Changes to a nanobody against a putative Se/S carrier protein

The target was the putative Se/S carrier protein-like domain-containing protein from Tetragenococcus halophilus.

Target sequence, possibly a single domain: MECLLTFSNTHQVMKAEDVLNKQNIFTKPMPLPRDLGDFCGISLRIDRGQIEQGCEILRCNDVNLDGIYDIIQKNNKKEYVPWQN

Starting nanobody, numbered sequentially rather than by an antibody scheme: QVQLVESGGGMVQPGGSLRLSCAASGFTFSDYYMSWVRRAPGKGPEWVSVISAKSNSASYADSVEGRFTISRDNAKNTLYLQMNSLKPEDTALYYCARIDDGGGLIGSGYWGQGTQVTVSS

Predicted complex (target, then binder):
């Protein structure tokens, strides 16, 4: 099960992926889903089991995270629901 | 000035393969995420794939996952798309796009003129 991390710009996405990768937390870039914004931005997929560690790493490296969403497969369609701690 | 030049398109039968190339110049290629975008006849642009600046992560649209592979050679300033198991619905004009902060995967304004892929029996 995966979560989606959203960011305000591509610089933050690149920084996030770099700092997470250095701690062996691997992410995959994808388009910001239309459900979550009006722009074609970049977001990152991350394993749900790594979200708490990932968020702490991002915070410690001054990466500005806009949002976190659970990715839920429903009726052959992906839905994005705010992640709840 | 930023230039992106796509090549490698052509006509192929269903089940065939093609490899697209994109030659980049006018910017530091290794600093940017790169993507492939396609435009099928009568349709708007569709994101196909994206690759990180350091080539350590990539993602694909559901319609092409498992069939297409994005790659890059930062020493040659070149982006690639290996397309296998091609289907008629893959027929489109394929564009190489640079990812900027304001433009996202398809809206940057920095893309080439495209290379045509036609899959037809």

Every structure and binding outcome here is a computed prediction, with no laboratory measurement behind it.

1. The first variant changed the binder's V to Y at position 50, in CDR2, and D to I at position 101, in CDR3. By the model, it was less likely to bind than the starting design, which remained the reference, the best design so far. V50 had rested against target P29, while D101 had lain against target N9 and hydrogen-bonded to T10 and the backbones of T10 and H11. The variant could not be placed reliably. Tyrosine may have been too bulky, and an isoleucine side chain cannot form hydrogen bonds, so either change could have been responsible.

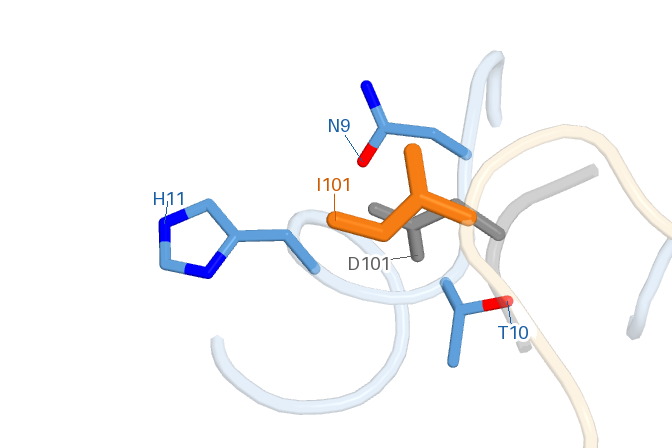
D to I at position 101 near target N9, T10 and H11, with the old side chain gray, the new one orange and target residues blue. Only one of the repeated predictions is pictured each time, with dashes for its possible hydrogen bonds; the discussion ignores those that don't recur across predictions.

2. Changing S to K at position 52, in CDR2, and D to T at position 100, in CDR3, made predicted binding less likely. S52 had only grazed target E17, and D100 had bonded through its backbone to target T10. Lysine might seem a natural partner for glutamate, but no dependable complex emerged to show what either new residue did.

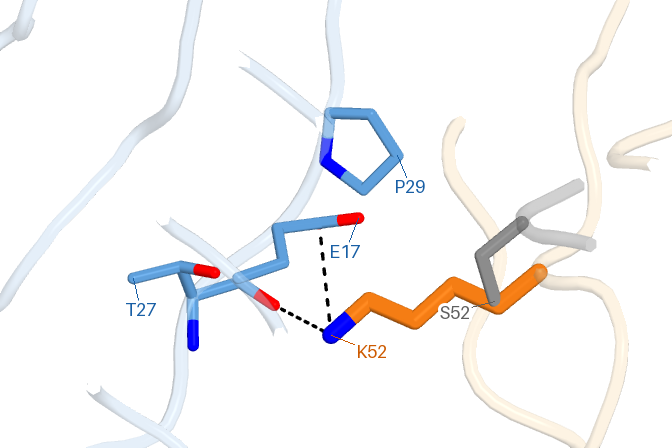
S to K at position 52, with target E17, T27 and P29.

3. With G to V at position 104, in CDR3, the model found binding about as likely as before, and the reference stayed. A backbone hydrogen bond to target C40 gave way to a glancing contact, suggesting that this bond was dispensable.

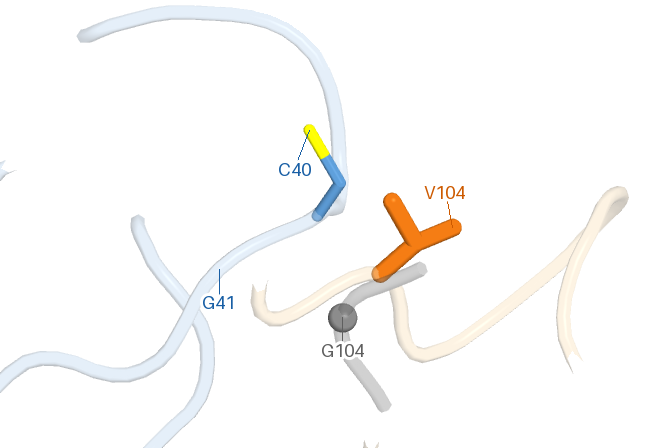
G to V at position 104, beside target C40 and G41.

4. Next came L to I at position 105, in CDR3. This variant was more likely to bind, by the model, and became the reference. Leucine had leaned on target P31 and I42, whereas isoleucine held no consistent contact. Elsewhere, binder G102 gained a backbone hydrogen bond with target F39. Isoleucine branches closer to the backbone, so it may have helped indirectly by shaping the loop.

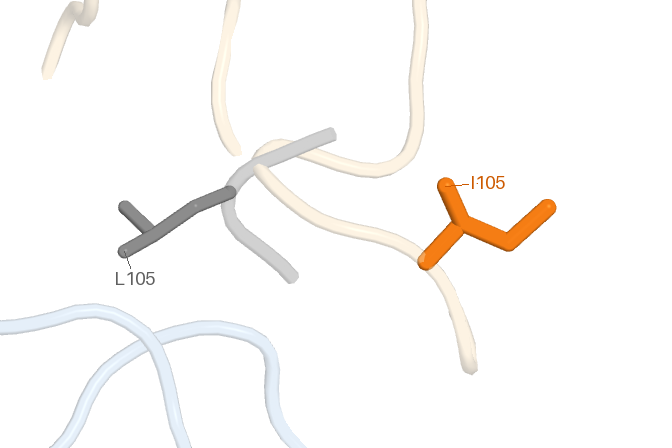
L to I at position 105, with the earlier binder superimposed on the variant's pose.

5. The change of I to L at position 99, also in CDR3, lowered the modelled likelihood of binding. Isoleucine had touched target G41 and I42, but leucine kept only I42, and the bond between binder G102 and target F39 disappeared. Since these side chains are equal in size, shape probably mattered.

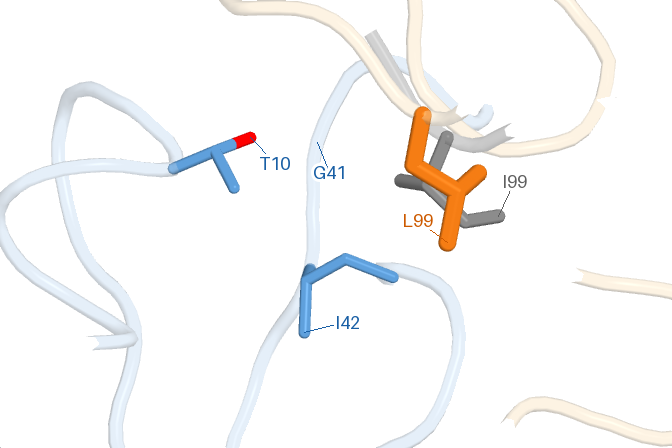
I to L at position 99, with target T10, G41 and I42.

6. In CDR2, S to V at position 57 was paired with S to M at position 59, and the model judged the variant less likely to bind. S57 had hydrogen-bonded to target E17 and touched P29, while S59 had bonded to the target backbone at P29. No reliable arrangement was found, but losing the hydroxyl groups behind those bonds was a plausible cause.

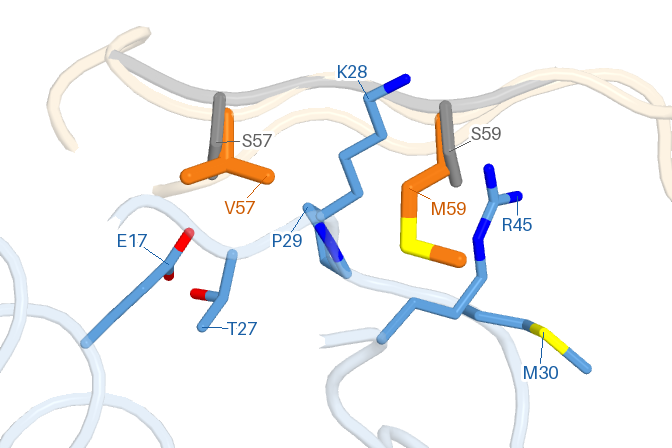
S to V at position 57 and S to M at position 59, overlaid on the earlier design's pose near target E17, T27, K28, P29, M30 and R45.

7. Changing G to H at position 102 and G to K at position 103 left the predicted chance of binding much the same, and neither was kept. G102 had bonded to the backbone of target F39, and G103 had brushed target D38 and F39. Neither replacement engaged the target steadily, and the contacts did not explain why this was tolerated.

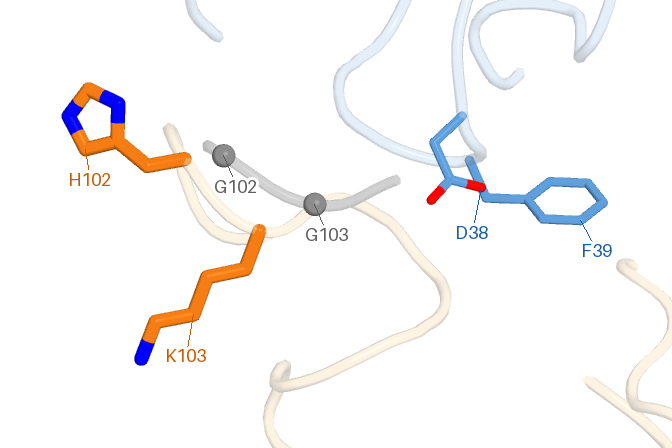
G to H at position 102 and G to K at position 103, near target D38 and F39.

8. Another CDR2 variant combined A to P at position 53 with S to T at position 55. The model made it far more likely to bind, and both changes were carried forward. Proline settled against target M14, which alanine had scarcely reached. Where S55 had lacked a steady partner, threonine lay against target E17 and N21 and hydrogen-bonded to E17. Binder S52 also gained a bond to that glutamate, while binder S57 switched from it to the backbone of target T27. Proline's rigidity and threonine's extra methyl group may together have fitted the loop to the target helix, though neither was tested alone.

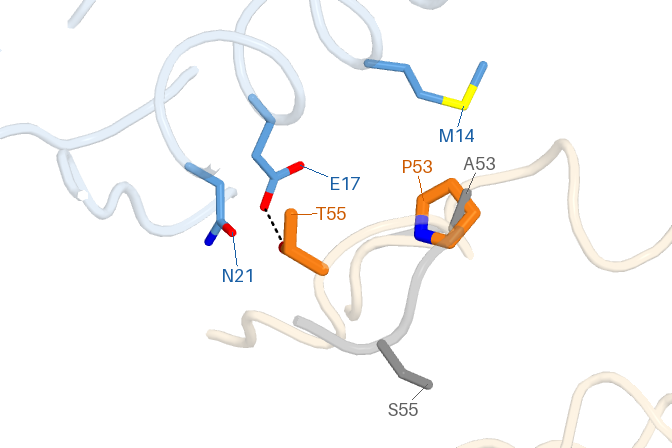
A to P at position 53 and S to T at position 55 near target M14, E17 and N21, with the earlier binder superimposed on the variant's pose.

9. With V to M at position 50 and T to N at position 55, binding became less likely in the model. Methionine extended beyond target P29 to M30, P31 and I42. Asparagine, however, only skimmed target E17 and N21, and binder positions 52 and 55 lost their hydrogen bonds to E17. The broader hydrophobic contact apparently did not make up for the disturbed polar network.

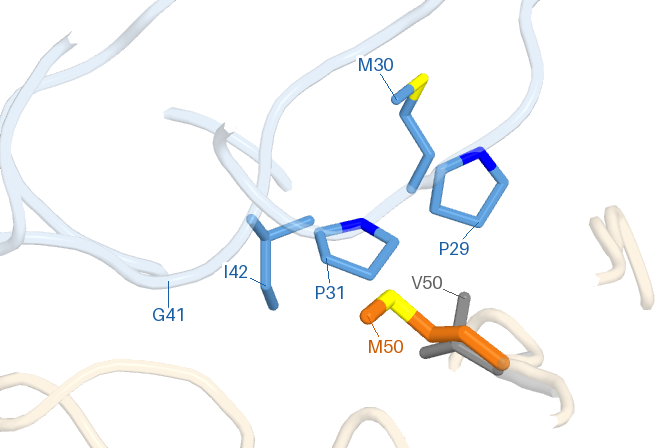
V to M at position 50, among target P29, M30, P31, G41 and I42.

10. A variant carrying T to R at position 55 and D to N at position 101 was far less likely to bind, according to the model. Arginine kept none of threonine's contacts. Binder S52 let go of target E17, and binder S57 returned to E17 from target T27. N101 retained the hydrogen bonds to target T10 but no longer nestled against it. Either the rearranged CDR2 or the missing charge at position 101 could have contributed.

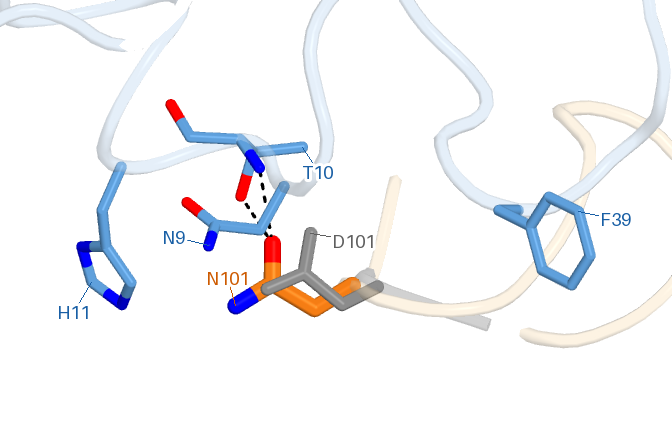
D to N at position 101, with target N9, T10, H11 and F39.

11. The changes K to R at position 54, in CDR2, and I to L at position 106, in CDR3, raised the predicted likelihood of binding and gave a new reference. K54 had paired with target D18 in the starting design but had since lost steady contact. Arginine restored that salt bridge and lay along target M14, plausibly helped by its broad, flat charged group. Binder Y33 gained contact with target T10, and binder G103 and G104 formed backbone bonds with target D38. Position 106 had no lasting target contact before or after, though an indirect contribution remained possible.

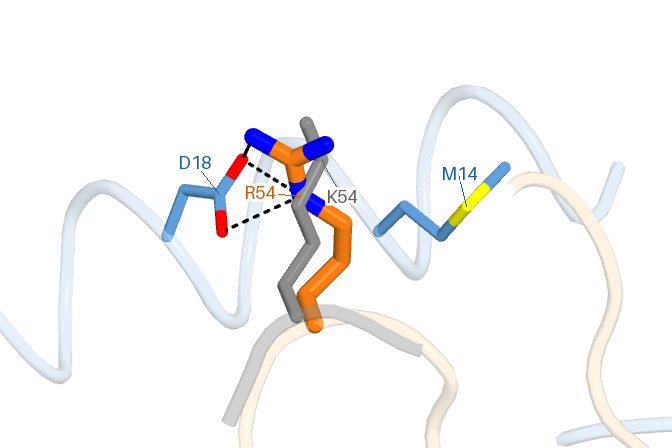
K to R at position 54, beside target M14 and D18.

12. Then R to H at position 54 came with I to L at position 105, and the model rated binding less likely. Histidine stayed against target M14 and D18, with a hydrogen bond replacing the salt bridge. Leucine touched target P31, as isoleucine by now also did. Binder Y33 no longer pressed against target T10 and E17, and binder G103 lost its bond to target D38. This variant alone could not separate the two changes.

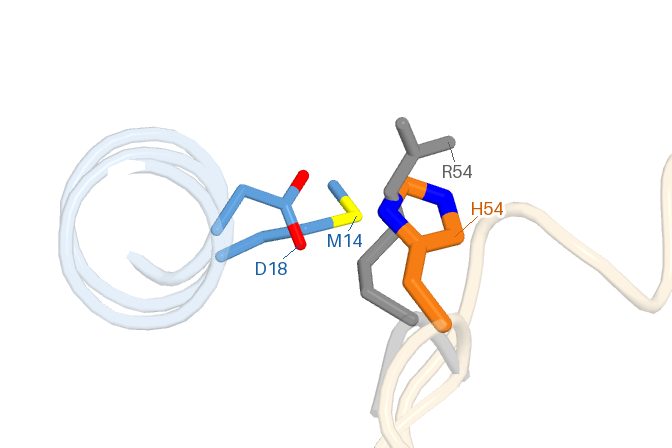
R to H at position 54, beside target M14 and D18.

13. Combining S to E at position 52 with I to V at position 105 made the nanobody far less likely to bind, by the model. Valine preserved the contact with target P31, but glutamate put a negative charge beside target E17, where serine had offered a hydrogen bond. Binder T55 also lost its bond to E17, and binder R54 its salt bridge to target D18. Charge repulsion was a likely contributor.

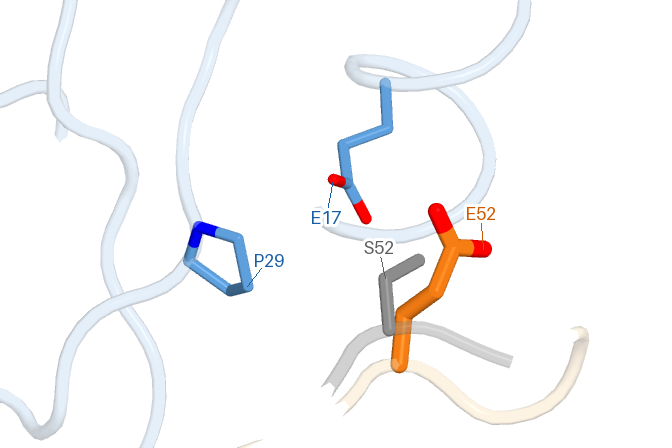
S to E at position 52, near target E17 and P29.

14. For S to M at position 52, again with I to V at position 105, predicted binding was far less likely than for the reference. Methionine lay against target E17 and P29, and valine still met target P31, but binder positions 52 and 55 no longer hydrogen-bonded to E17. As methionine is uncharged, bulk or the missing hydroxyl may have been enough, although the shared valine could not be ruled out.

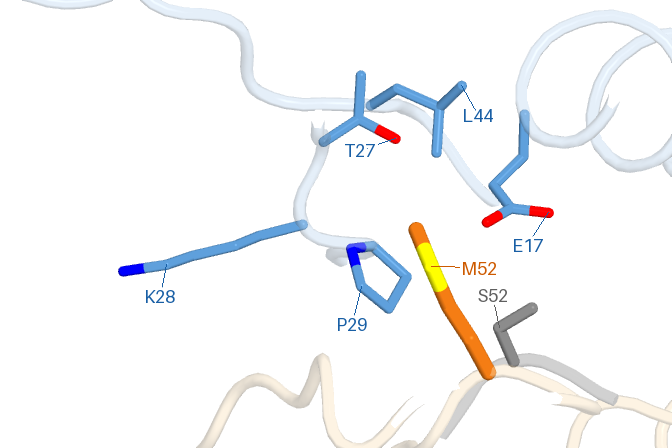
S to M at position 52, with target E17, T27, K28, P29 and L44.

15. On its own, R to H at position 54 left the design about as likely to bind in the model, and arginine was retained. Histidine again touched target M14 and hydrogen-bonded to D18, so the salt bridge seemed replaceable. This pointed to leucine at position 105, alone or combined with histidine, as the source of the decline in variant 12.

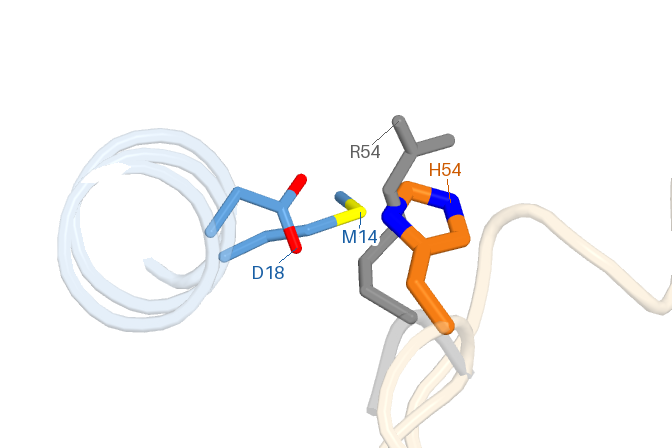
R to H at position 54, with target M14 and D18.

16. The single change of T to I at position 55 made little difference to the computed chance of binding and was not adopted. Isoleucine covered target E17, D18 and N21 without a hydrogen bond, and binder R54 lost its salt bridge and its contact with target M14. Binder S57 picked up a bond to target E17, which may have compensated, along with isoleucine's threonine-like branching.

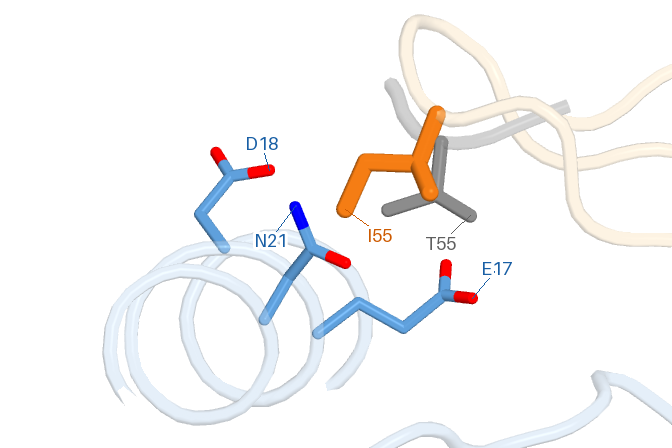
T to I at position 55, near target E17, D18 and N21.

17. Changing S to G at position 52 and G to A at position 102 gave a variant less likely to bind, by the model. Glycine lost serine's bond to target E17, alanine lost the backbone bond to target F39, and binder R54 lost its salt bridge. Binder S57 again bonded to E17, apparently without making up the difference. Small size alone may therefore not suffice at position 52, though the alanine could share the blame.

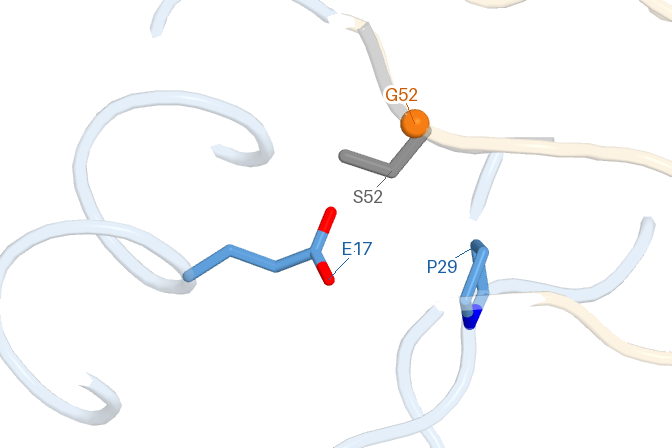
S to G at position 52, near target E17 and P29.

18. With Y to N at position 33, in CDR1, and D to G at position 101, the modelled likelihood of binding fell sharply. Y33 had spanned target T10, V13, M14, E17, P29 and I42 and hydrogen-bonded to E17, while D101 had bonded to target T10. The variant had no trustworthy placement, probably because the smaller residues removed both a broad aromatic surface and a polar anchor.

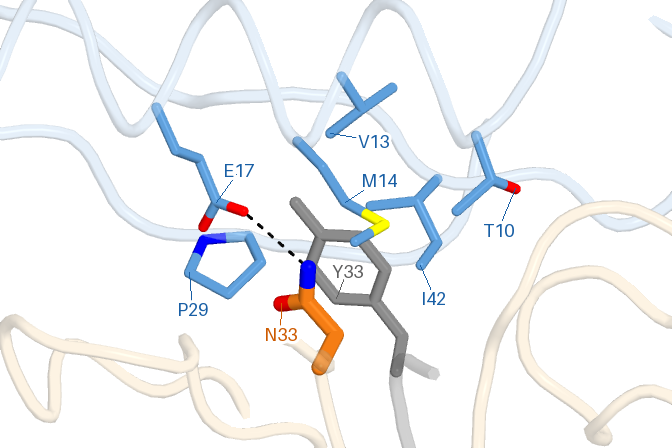
Y to N at position 33, among target T10, V13, M14, E17, P29 and I42.

19. Pairing S to P at position 57 with D to R at position 101 left the binder far less likely to bind in the prediction. Proline touched target K28 but lacked serine's bond to the T27 backbone. Arginine stayed against target N9 without bonding to T10. Binder T55 also lost its hold on target E17 and N21, as binder N56 took over at E17. Target T10 begins a helix, where exposed backbone amides generally suit aspartate better than arginine, but the proline may have mattered too.

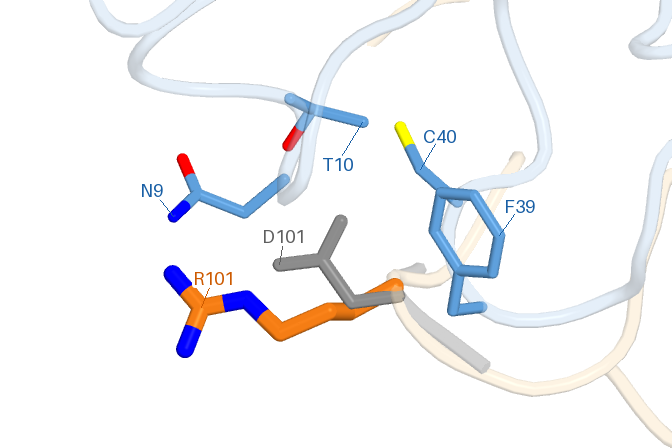
D to R at position 101, with target N9, T10, F39 and C40.

The best design overall was variant 11, which by the model was far more likely to bind than the start. It carried A to P at position 53, K to R at position 54, S to T at position 55, L to I at position 105 and I to L at position 106.

Its sequence was: QVQLVESGGGMVQPGGSLRLSCAASGFTFSDYYMSWVRRAPGKGPEWVSVISPRTNSASYADSVEGRFTISRDNAKNTLYLQMNSLKPEDTALYYCARIDDGGGILGSGYWGQGTQVTVSS

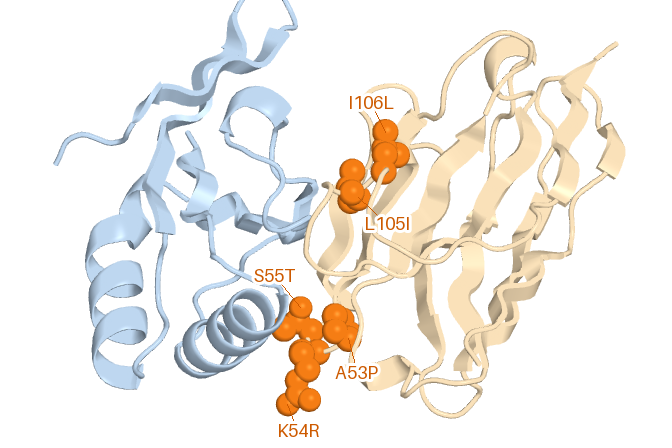
The whole final complex, with the target pale blue, the binder pale orange and the side chains that differ from the start as orange spheres.

The predictions favored a binder with Y33 spread across the target's hydrophobic patch and D101 bonded to the start of the helix at target T10, although neither position was changed alone. In CDR2, they favored small hydroxyl side chains, with S52 facing target E17 and with S57 and S59 meeting the target backbone. Beside these, they favored P53 against target M14, arginine or histidine at position 54 to engage target D18, and a β-branched threonine or isoleucine at position 55. Binder W47 and V50 covered target P31 and P29. In CDR3, isoleucine was preferred to leucine at positions 99 and 105, while the glycines at 102 to 104 supplied backbone bonds but tolerated some replacement. The predictions disfavored variants with bulk, charge or glycine at position 52, arginine or asparagine at 55, or larger residues at 50, and those that gave up Y33, D101 or the hydroxyls at 57 and 59.